# Minibinder swaps against a Sporocytophaga outer membrane protein

The target is an outer membrane protein beta-barrel domain-containing protein from Sporocytophaga.

Target sequence: MLSCALMCLTFIKAHAQSQNEANYEKFIGEPVVKFGAHFHHSNYIESYNTNAGGFILEASGPRMGVSYTGRIGATSSNQFYAYTGAGQVIGLYLLKDSKNTGLGVLGLIGMLIPESFILYSYPTSKSRLGFYLSPWGVEHIPDKETKVSIEAGVKYSRKLSDRFYIEPFIGAKAIYKTDRQAVSAGLNFFFTK

Starting binder: GIFRRLFEAQSERFERFRREDEERLRRLGGEARRRFERYIAVDNAAVLQFLAYLELMARIFDD

Backbone model:
């Protein structure tokens, strides 16, 4: 009786692991790094909205991933709006005048700091749920003080074909050192070879 | 503080995943093993960056 129960539990665990591997391989395919278009909307409680589009690069393992985004657009007051991660801002600043190898290396390290961290559920063959955190976003509006933001939420990735994924997301956003809060929503479209 | 506790909890969780992945790799061969090594490598890089972030937050905000 006990031996049979142990063998059943071992078989169930081994089968689940095998199914997980097949599902992940079918979902991800060849490239673990994907490029895409990024669209983002924020609705702030008292003030205004932002709408922006840009790019996303996402590198994904079975349980965790990172992403890099940059976007430009406008506020509801028709002001220019730009966003990227703090690592990209620091990295670009250091690379702008890389007179020595040390500053160049630090700049490259900064460029690799993720804009977002993602904790993934294990996928089905066609879809995956992720919880994302963007802890240091840099938001720029000309003639305004640069702001740093944090955003967290849920993203849902769906494989449409071997070449395309669609990834809607929804989250909550706050601006450091202010009481400004927003609900964010958007879409990522990945295209891959 | 909260960030130190999160760091420790996530560190333990990902150590378990790494052990599971090593067992899985022992059962795989050929191209299947090589593909899964790449998947795990991305996972490991993302985990290191996330744990570094949590450690930084613990140093800044837990005190």
């Amino acid at each position: 009786m006990l031996s049979c129960a142990l063998m059943c539990l071992t078989f169930i665990k081994a089968h689940a692991q095998s199914q997980n591997e097949a599902n992940y391989e079918k979902f991800i395919g060849e490239p673990v790094v994907k490029f895409g278009a990024h669209f983002h909307h924020s609705n702030y409680i008292e003030s205004y909205n932002t709408n922006a589009g840009g790019f996303i690069l996402e590198a994904s393992g079975p349980r965790m991933g990172v992403s890099y985004t940059g976007r430009i657009g406008a506020t509801s007051s028709n002001q220019f709006y730009a966003y990227t991660g703090a690592g990209q801002v620091i990295g670009l600043y250091l690379l702008k005048d890389s007179k020595n190898t040390g500053l160049g290396v630090l700049g490259l390290i900064g460029m690799l700091i993720p804009e977002s961290f993602i904790l993934y559920s294990y996928p089905t063959s066609k879809s995956r749920l992720g919880f994302y955190l963007s802890p240091w976003g840099v938001e720029h509006i000309p003639d305004k003080e640069t702001k740093v933001s944090i955003e967290a939420g849920v993203k849902y990735s769906r494989k449409l074909s071997d070449r395309f994924y669609i990834e809607p997301f929804i989250g909550a956003k706050a601006i450091y050192k202010t009481d400004r809060q927003a609900v964010s929503a958007g879409l990522n479209f990945f295209f891959t070879k | 503080g909260i960030f130190r506790r999160l760091f420790e909890a996530q560190s333990e969780r990902f150590e378990r995943f790494r052990r599971e992945d090593e067992e899985r790799l022992r059962r795989l061969g050929g191209e299947a093993r090589r593909r899964f090594e790449r998947y795990i490598a991305v996972d490991n890089a993302a985990v290191l960056q996330f744990l570094a972030y949590l450690e930084l937050m613990a140093r800044i905000f837990d005190d």

All structures and binding outcomes here are computer predictions, judged by a modelled interface score rather than by experiment.

## The binder's second helix and its neighbours

What happens when the starting binder, the first incumbent, receives p.Phe17Met, p.Tyr39Arg and p.Phe50Met?

Prediction: The modelled interaction gets much weaker. Binder Tyr39 lies against target Tyr24, Ile28, Val32 and Pro62. Arginine loses Tyr24 and moves the hydrogen bond from the backbone of target Gly29 to that of Ile28. Both methionines keep their predecessors' partners, but the binder shifts. A flexible, charged side chain may suit this largely nonpolar patch less than a ring does.

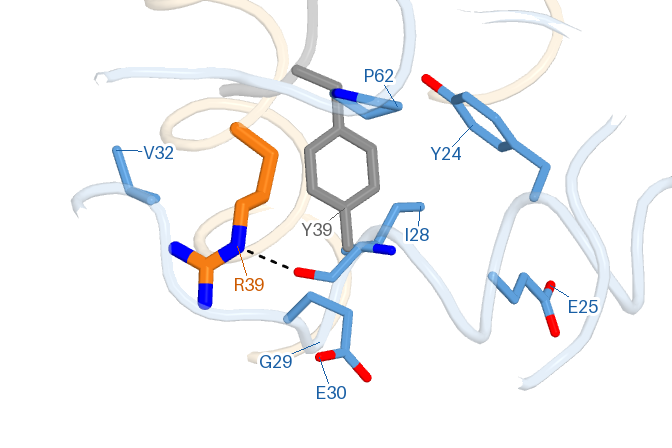
Binder swap p.Tyr39Arg near target Tyr24, Ile28, Val32 and Pro62, with the old side chain gray, the new one orange and target residues blue. Only one of the repeated predictions is pictured each time, with dashes for its possible hydrogen bonds; the discussion ignores those that don't recur across predictions.

How does a mutant with p.Arg24Ala, p.Phe50Met and p.Tyr53His compare?

Prediction: It is far inferior by the score. Binder Tyr53 touches target Phe117, Leu133, Pro135 and Trp136, and the smaller, more polar histidine misses Leu133. Binder Met50 retains target Met64 and Phe117, while Ala24 gives up a salt bridge to target Glu21. The binder shifts again, possibly because it covers the hydrophobic surface less well.

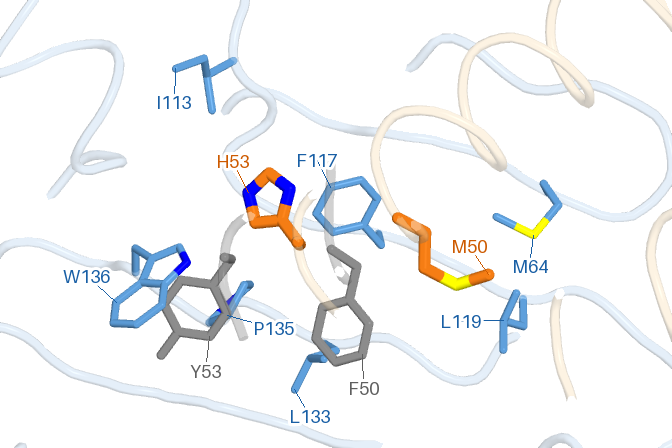
Swaps p.Tyr53His and p.Phe50Met beside target Met64, Phe117, Leu133 and Trp136.

What follows from p.Phe17Asn, p.Ile40Val and p.Gln49Ala?

Prediction: A predicted gain makes this mutant the incumbent, carrying all three swaps forward. Binder Asn17, on the first helix, still meets target Arg63, and Val40 grazes target Pro62. Ala49 only brushes target Pro114 and Phe117, where glutamine made fuller contact. Binder Tyr39 gains target Gly61 and a hydrogen bond to Arg128. Shorter side chains may let the helix settle, though no single swap can be credited.

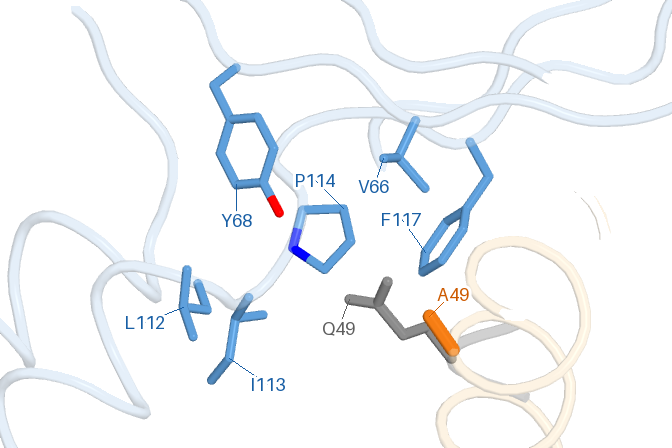
Swap p.Gln49Ala near target Val66, Pro114 and Phe117.

What do p.Leu28Phe, p.Phe50Val and p.Tyr53Ile do to this incumbent?

Prediction: They are expected to reduce affinity sharply. The mutant cannot be placed reliably, so its contacts are unknown. Binder Leu28, in the loop, had no stable partner, but the rings at 50 and 53 shared target Phe117. Valine and isoleucine are hydrophobic too, yet probably lack the reach and flat faces that this surface favors.

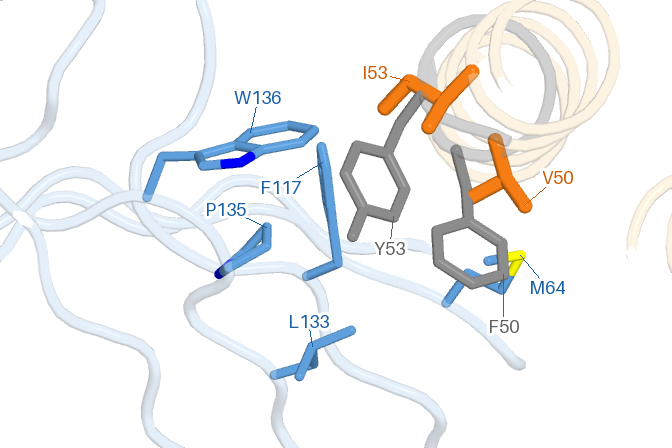
Swaps p.Tyr53Ile and p.Phe50Val with target Met64, Phe117, Pro135 and Trp136.

How does the combination p.Tyr39Lys, p.Phe50Ala and p.Leu56Val fare?

Prediction: The predicted loss is large, and the binding arrangement becomes uncertain. Lysine would bring a positive charge where tyrosine bonded to target Arg128, also positive. Alanine removes the ring lying on target Met64 and Phe117, and valine shortens the side chain facing target Trp136. Any of these could contribute.

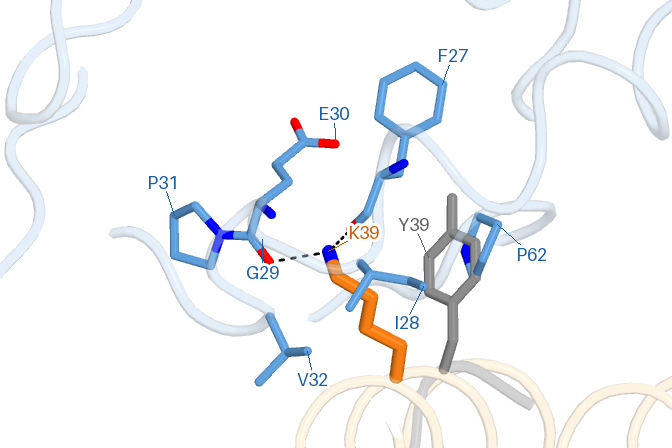
Swap p.Tyr39Lys among target Ile28, Val32 and Pro62.

## Around target residues 59 to 66

What is the effect of p.Leu28Phe, p.Ala46Val and p.Ala49Pro?

Prediction: By the score, the mutant is much inferior. Binder Phe28 finds target Glu25 and Ile28, Val46 adds target Val66 to Met64 and Gly65, and Pro49 rests on target Phe117. Farther along, however, binder Tyr53 loses target Phe117 and binder Met57 loses target Trp136. Proline cannot donate a backbone hydrogen bond and may distort the helix, while valine may crowd a close approach.

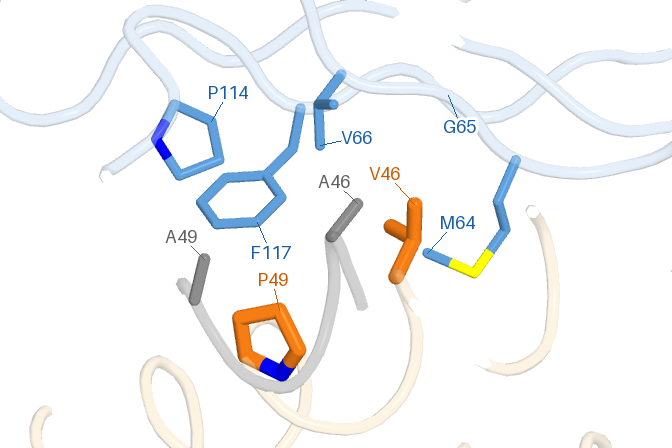
Swaps p.Ala46Val and p.Ala49Pro facing target Met64, Gly65, Val66 and Phe117.

Where do p.Asn17Asp, p.Asp21Ser and p.Tyr39Phe leave the design?

Prediction: Modelled binding weakens greatly, with no dependable placement. Serine removes binder Asp21's salt bridge to target Arg63, and an aspartate one turn away does not appear to compensate. Phenylalanine keeps the ring at 39 but lacks the hydroxyl for bonding to target Arg128. These losses cannot be weighed separately.

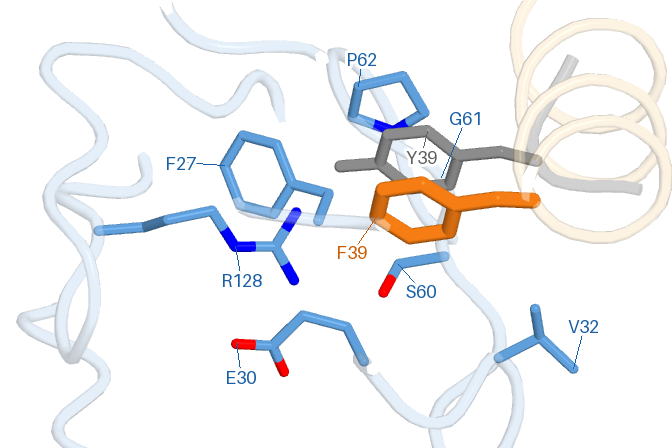
Swap p.Tyr39Phe near target Val32, Gly61, Pro62 and Arg128.

What comes of p.Asn17Met, p.Val42Ile and p.Val47Phe?

Prediction: A steep drop in affinity is expected. Each position keeps its target partners: Arg63 for 17; Val32, Ala59 and Ser60 for 42; and Met64 for 47. Binder Tyr39 does lose target Gly61 and Arg128. Extra bulk may disturb the fit, but the contacts explain little of so large a change.

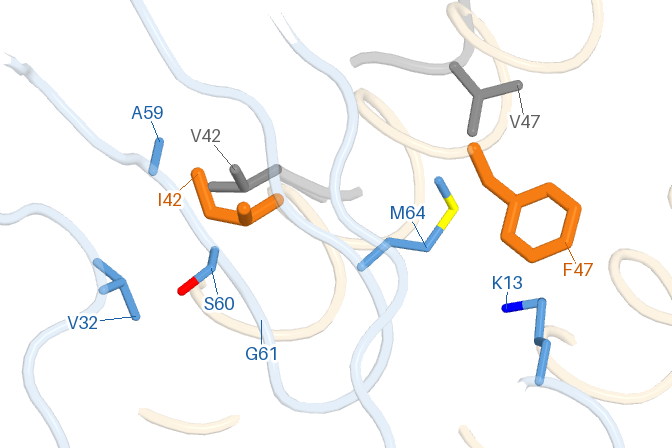
Swaps p.Val42Ile and p.Val47Phe beside target Val32, Ala59, Ser60 and Met64.

## The Trp136 patch and the Arg63 loop

How do p.Arg24Phe, p.Val40Ala and p.Tyr53Gln affect the interaction?

Prediction: The modelled interaction becomes far weaker. Binder Gln53 hydrogen-bonds to target Trp136 but loses Leu133, and binder Met57 leaves Trp136. Binder Phe24 removes a positive charge near target Arg63 and touches target Glu21, while Ala40 has no lasting contact. The new hydrogen bond seems a poor exchange for tyrosine's broad ring.

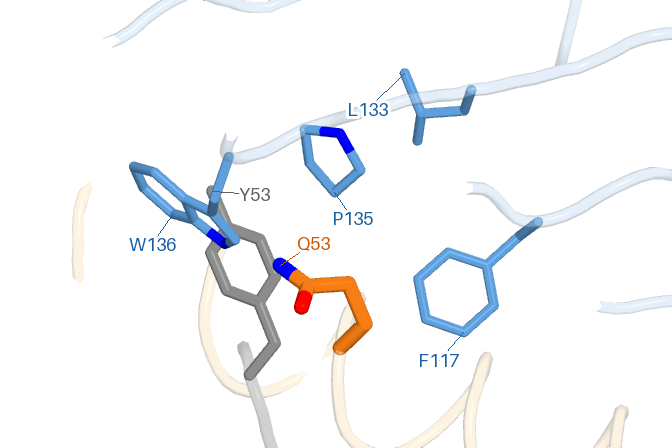
Swap p.Tyr53Gln against target Phe117, Leu133, Pro135 and Trp136.

What results from p.Asp21Thr, p.Arg24Thr and p.Asp43Met?

Prediction: This mutant is far inferior by the score, and its position on the target is unresolved. In the incumbent, binder Asp21 and Asp43 both pair with target Arg63, and Asp43 also hydrogen-bonds to the backbone of Arg63 and Met64. Neutral replacements cannot form those salt bridges, which probably outweighs removing binder Arg24's repulsion of the same target arginine.

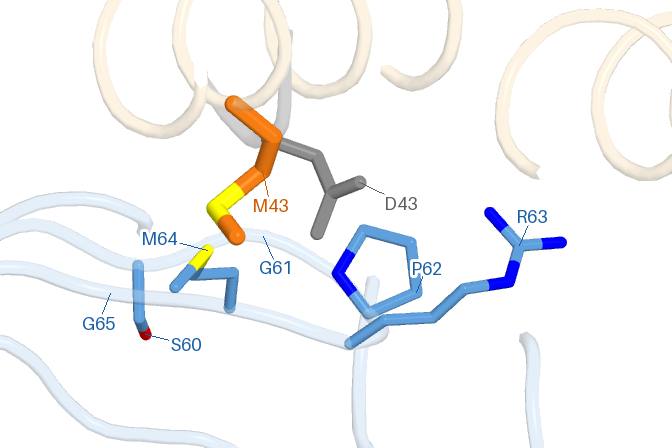
Swap p.Asp43Met, with the mutant overlaid on the earlier design's pose, near target Pro62, Arg63 and Met64.

What about p.Val47Phe, p.Leu51Met and p.Tyr53Gln?

Prediction: There is a predicted loss. Binder Phe47 stays on target Met64, and position 51 has no regular partner before or after. Binder Gln53 again bonds to target Trp136 and misses Leu133. The decline is milder than with the previous Gln53 mutant, so the accompanying swaps evidently matter too.

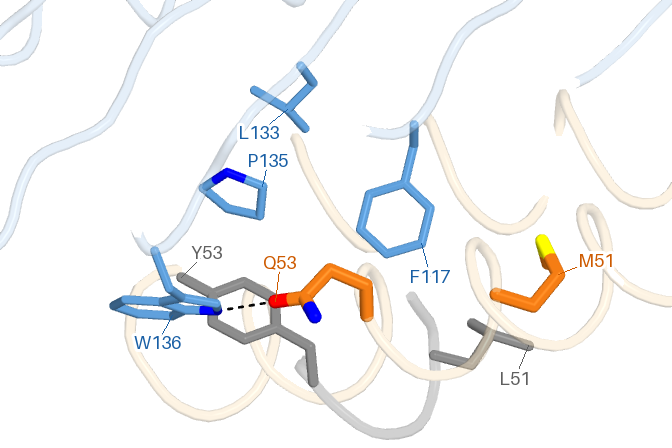
Swaps p.Tyr53Gln and p.Leu51Met with target Phe117, Leu133, Pro135 and Trp136.

## Binder positions 39 to 50

How does the binder respond to p.Tyr39Asp, p.Ala46Phe and p.Phe50Met?

Prediction: Its computed binding is much weaker, and no trustworthy pose emerges. Aspartate would put a short, charged group where tyrosine covered target Ile28, Val32 and Pro62. Binder Ala46 sat against target Met64 and Gly65, probably leaving little room for a ring, and Met50 removes the aromatic face offered to target Phe117.

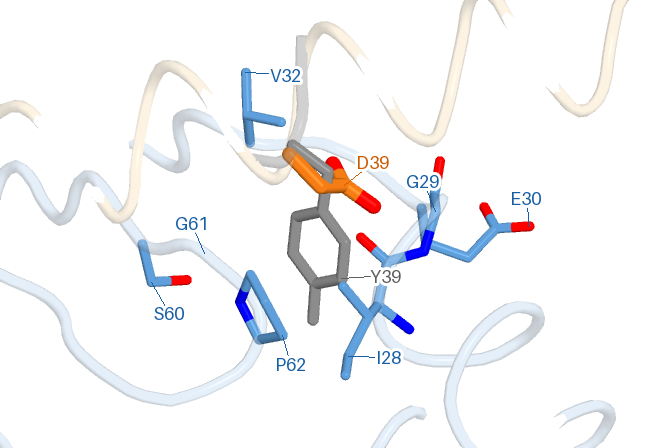
Swap p.Tyr39Asp, with the mutant superimposed on the earlier design's pose, near target Ile28, Val32 and Pro62.

What do p.Asp21Thr, p.Tyr39Ile and p.Asp43Glu bring?

Prediction: They bring a large predicted loss and leave the docking in doubt. Glutamate keeps the charge at 43, but its extra length may misalign the bonds to target Arg63 and Met64. The mutant also lacks the acid at 21 and the ring at 39, so glutamate alone cannot be blamed.

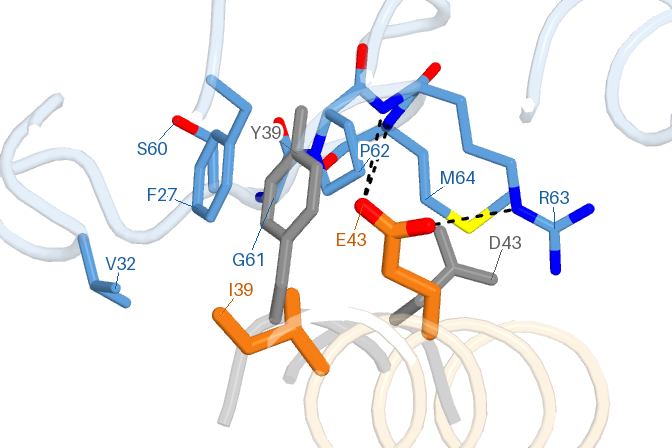
Swaps p.Asp43Glu and p.Tyr39Ile around target Val32, Pro62, Arg63 and Met64.

## The binder's first helix and the Met64 face

What changes with p.Leu6Ala, p.Arg13Leu and p.Val47Thr?

Prediction: These swaps are expected to enhance affinity greatly, and all pass into the new incumbent. Binder positions 6 and 13 previously had no consistent partners. Now Ala6 meets target Leu9, Leu13 lies against target Ala16 and Gln19, and binder Ile2 and Phe3 engage the target's N-terminus. Binder Thr47 only skims target Met64. The gain plausibly comes from added nonpolar contact with the target's N-terminal helix. It arrives despite binder Tyr39 losing its bond to target Arg128, so that bond appears dispensable.

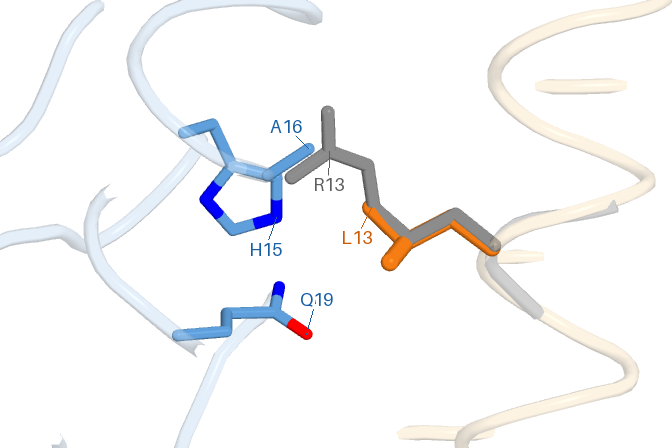
Swap p.Arg13Leu, with the old binder overlaid on the new pose, beside target His15, Ala16 and Gln19.

How do p.Thr47Phe, p.Phe50Met and p.Tyr53His perform on this incumbent?

Prediction: The modelled interaction weakens substantially. Binder Phe47 reaches target His15, and Met50 exchanges target Ile12 and Leu119 for Phe11 and His15. Binder His53 bonds to target Trp136 but loses Leu133 and Pro135. Binder Ile2 also leaves target Ala5 and Leu6, suggesting that the swaps unsettle the target's N-terminal helix as well as the hydrophobic patch.

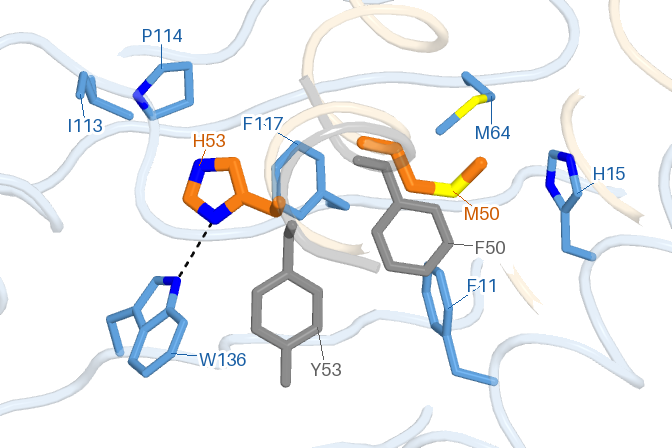
Swaps p.Tyr53His and p.Phe50Met near target His15, Met64, Phe117 and Trp136.

## What this target wants from a binder

The best design overall carries p.Leu6Ala, p.Arg13Leu, p.Phe17Asn, p.Ile40Val, p.Val47Thr and p.Gln49Ala. It is far superior to the start by the score, and its interface is predicted with confidence.

Final binder: GIFRRAFEAQSELFERNRREDEERLRRLGGEARRRFERYVAVDNAATLAFLAYLELMARIFDD

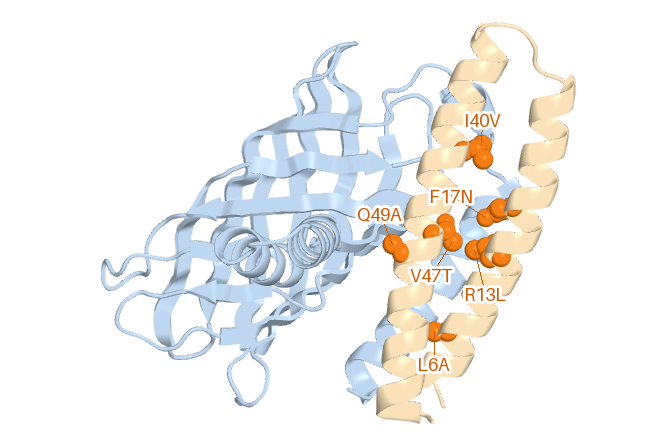
The whole final complex, with the target pale blue, the binder pale orange and side chains that differ from the start as orange spheres.

Because the swaps came in groups, preferences at single positions are inferences. The predictions favor three aromatic binder anchors: Tyr39 against target Val32, Gly61 and Pro62; Phe50 against target Ile12, Met64, Phe117 and Leu119; and Tyr53 against target Phe117, Leu133, Pro135 and Trp136. Binder Leu56 and Met57 add hydrophobic cover for Trp136.

They also favor aspartates at binder positions 21 and 43 to pair with target Arg63, with Asp43 bonding to the target backbone as well. Compact binder residues suit the middle of the second helix: Val42, Ala46, Thr47 and Ala49. On the first helix, nonpolar Ile2, Phe3, Ala6 and Leu13 meet the target's N-terminal stretch, while polar Asn17 bonds to target Gln19.

The predictions argue against replacing the three rings, neutralizing either aspartate, adding bulk at binder positions 42, 46 or 47, and placing proline within the second helix.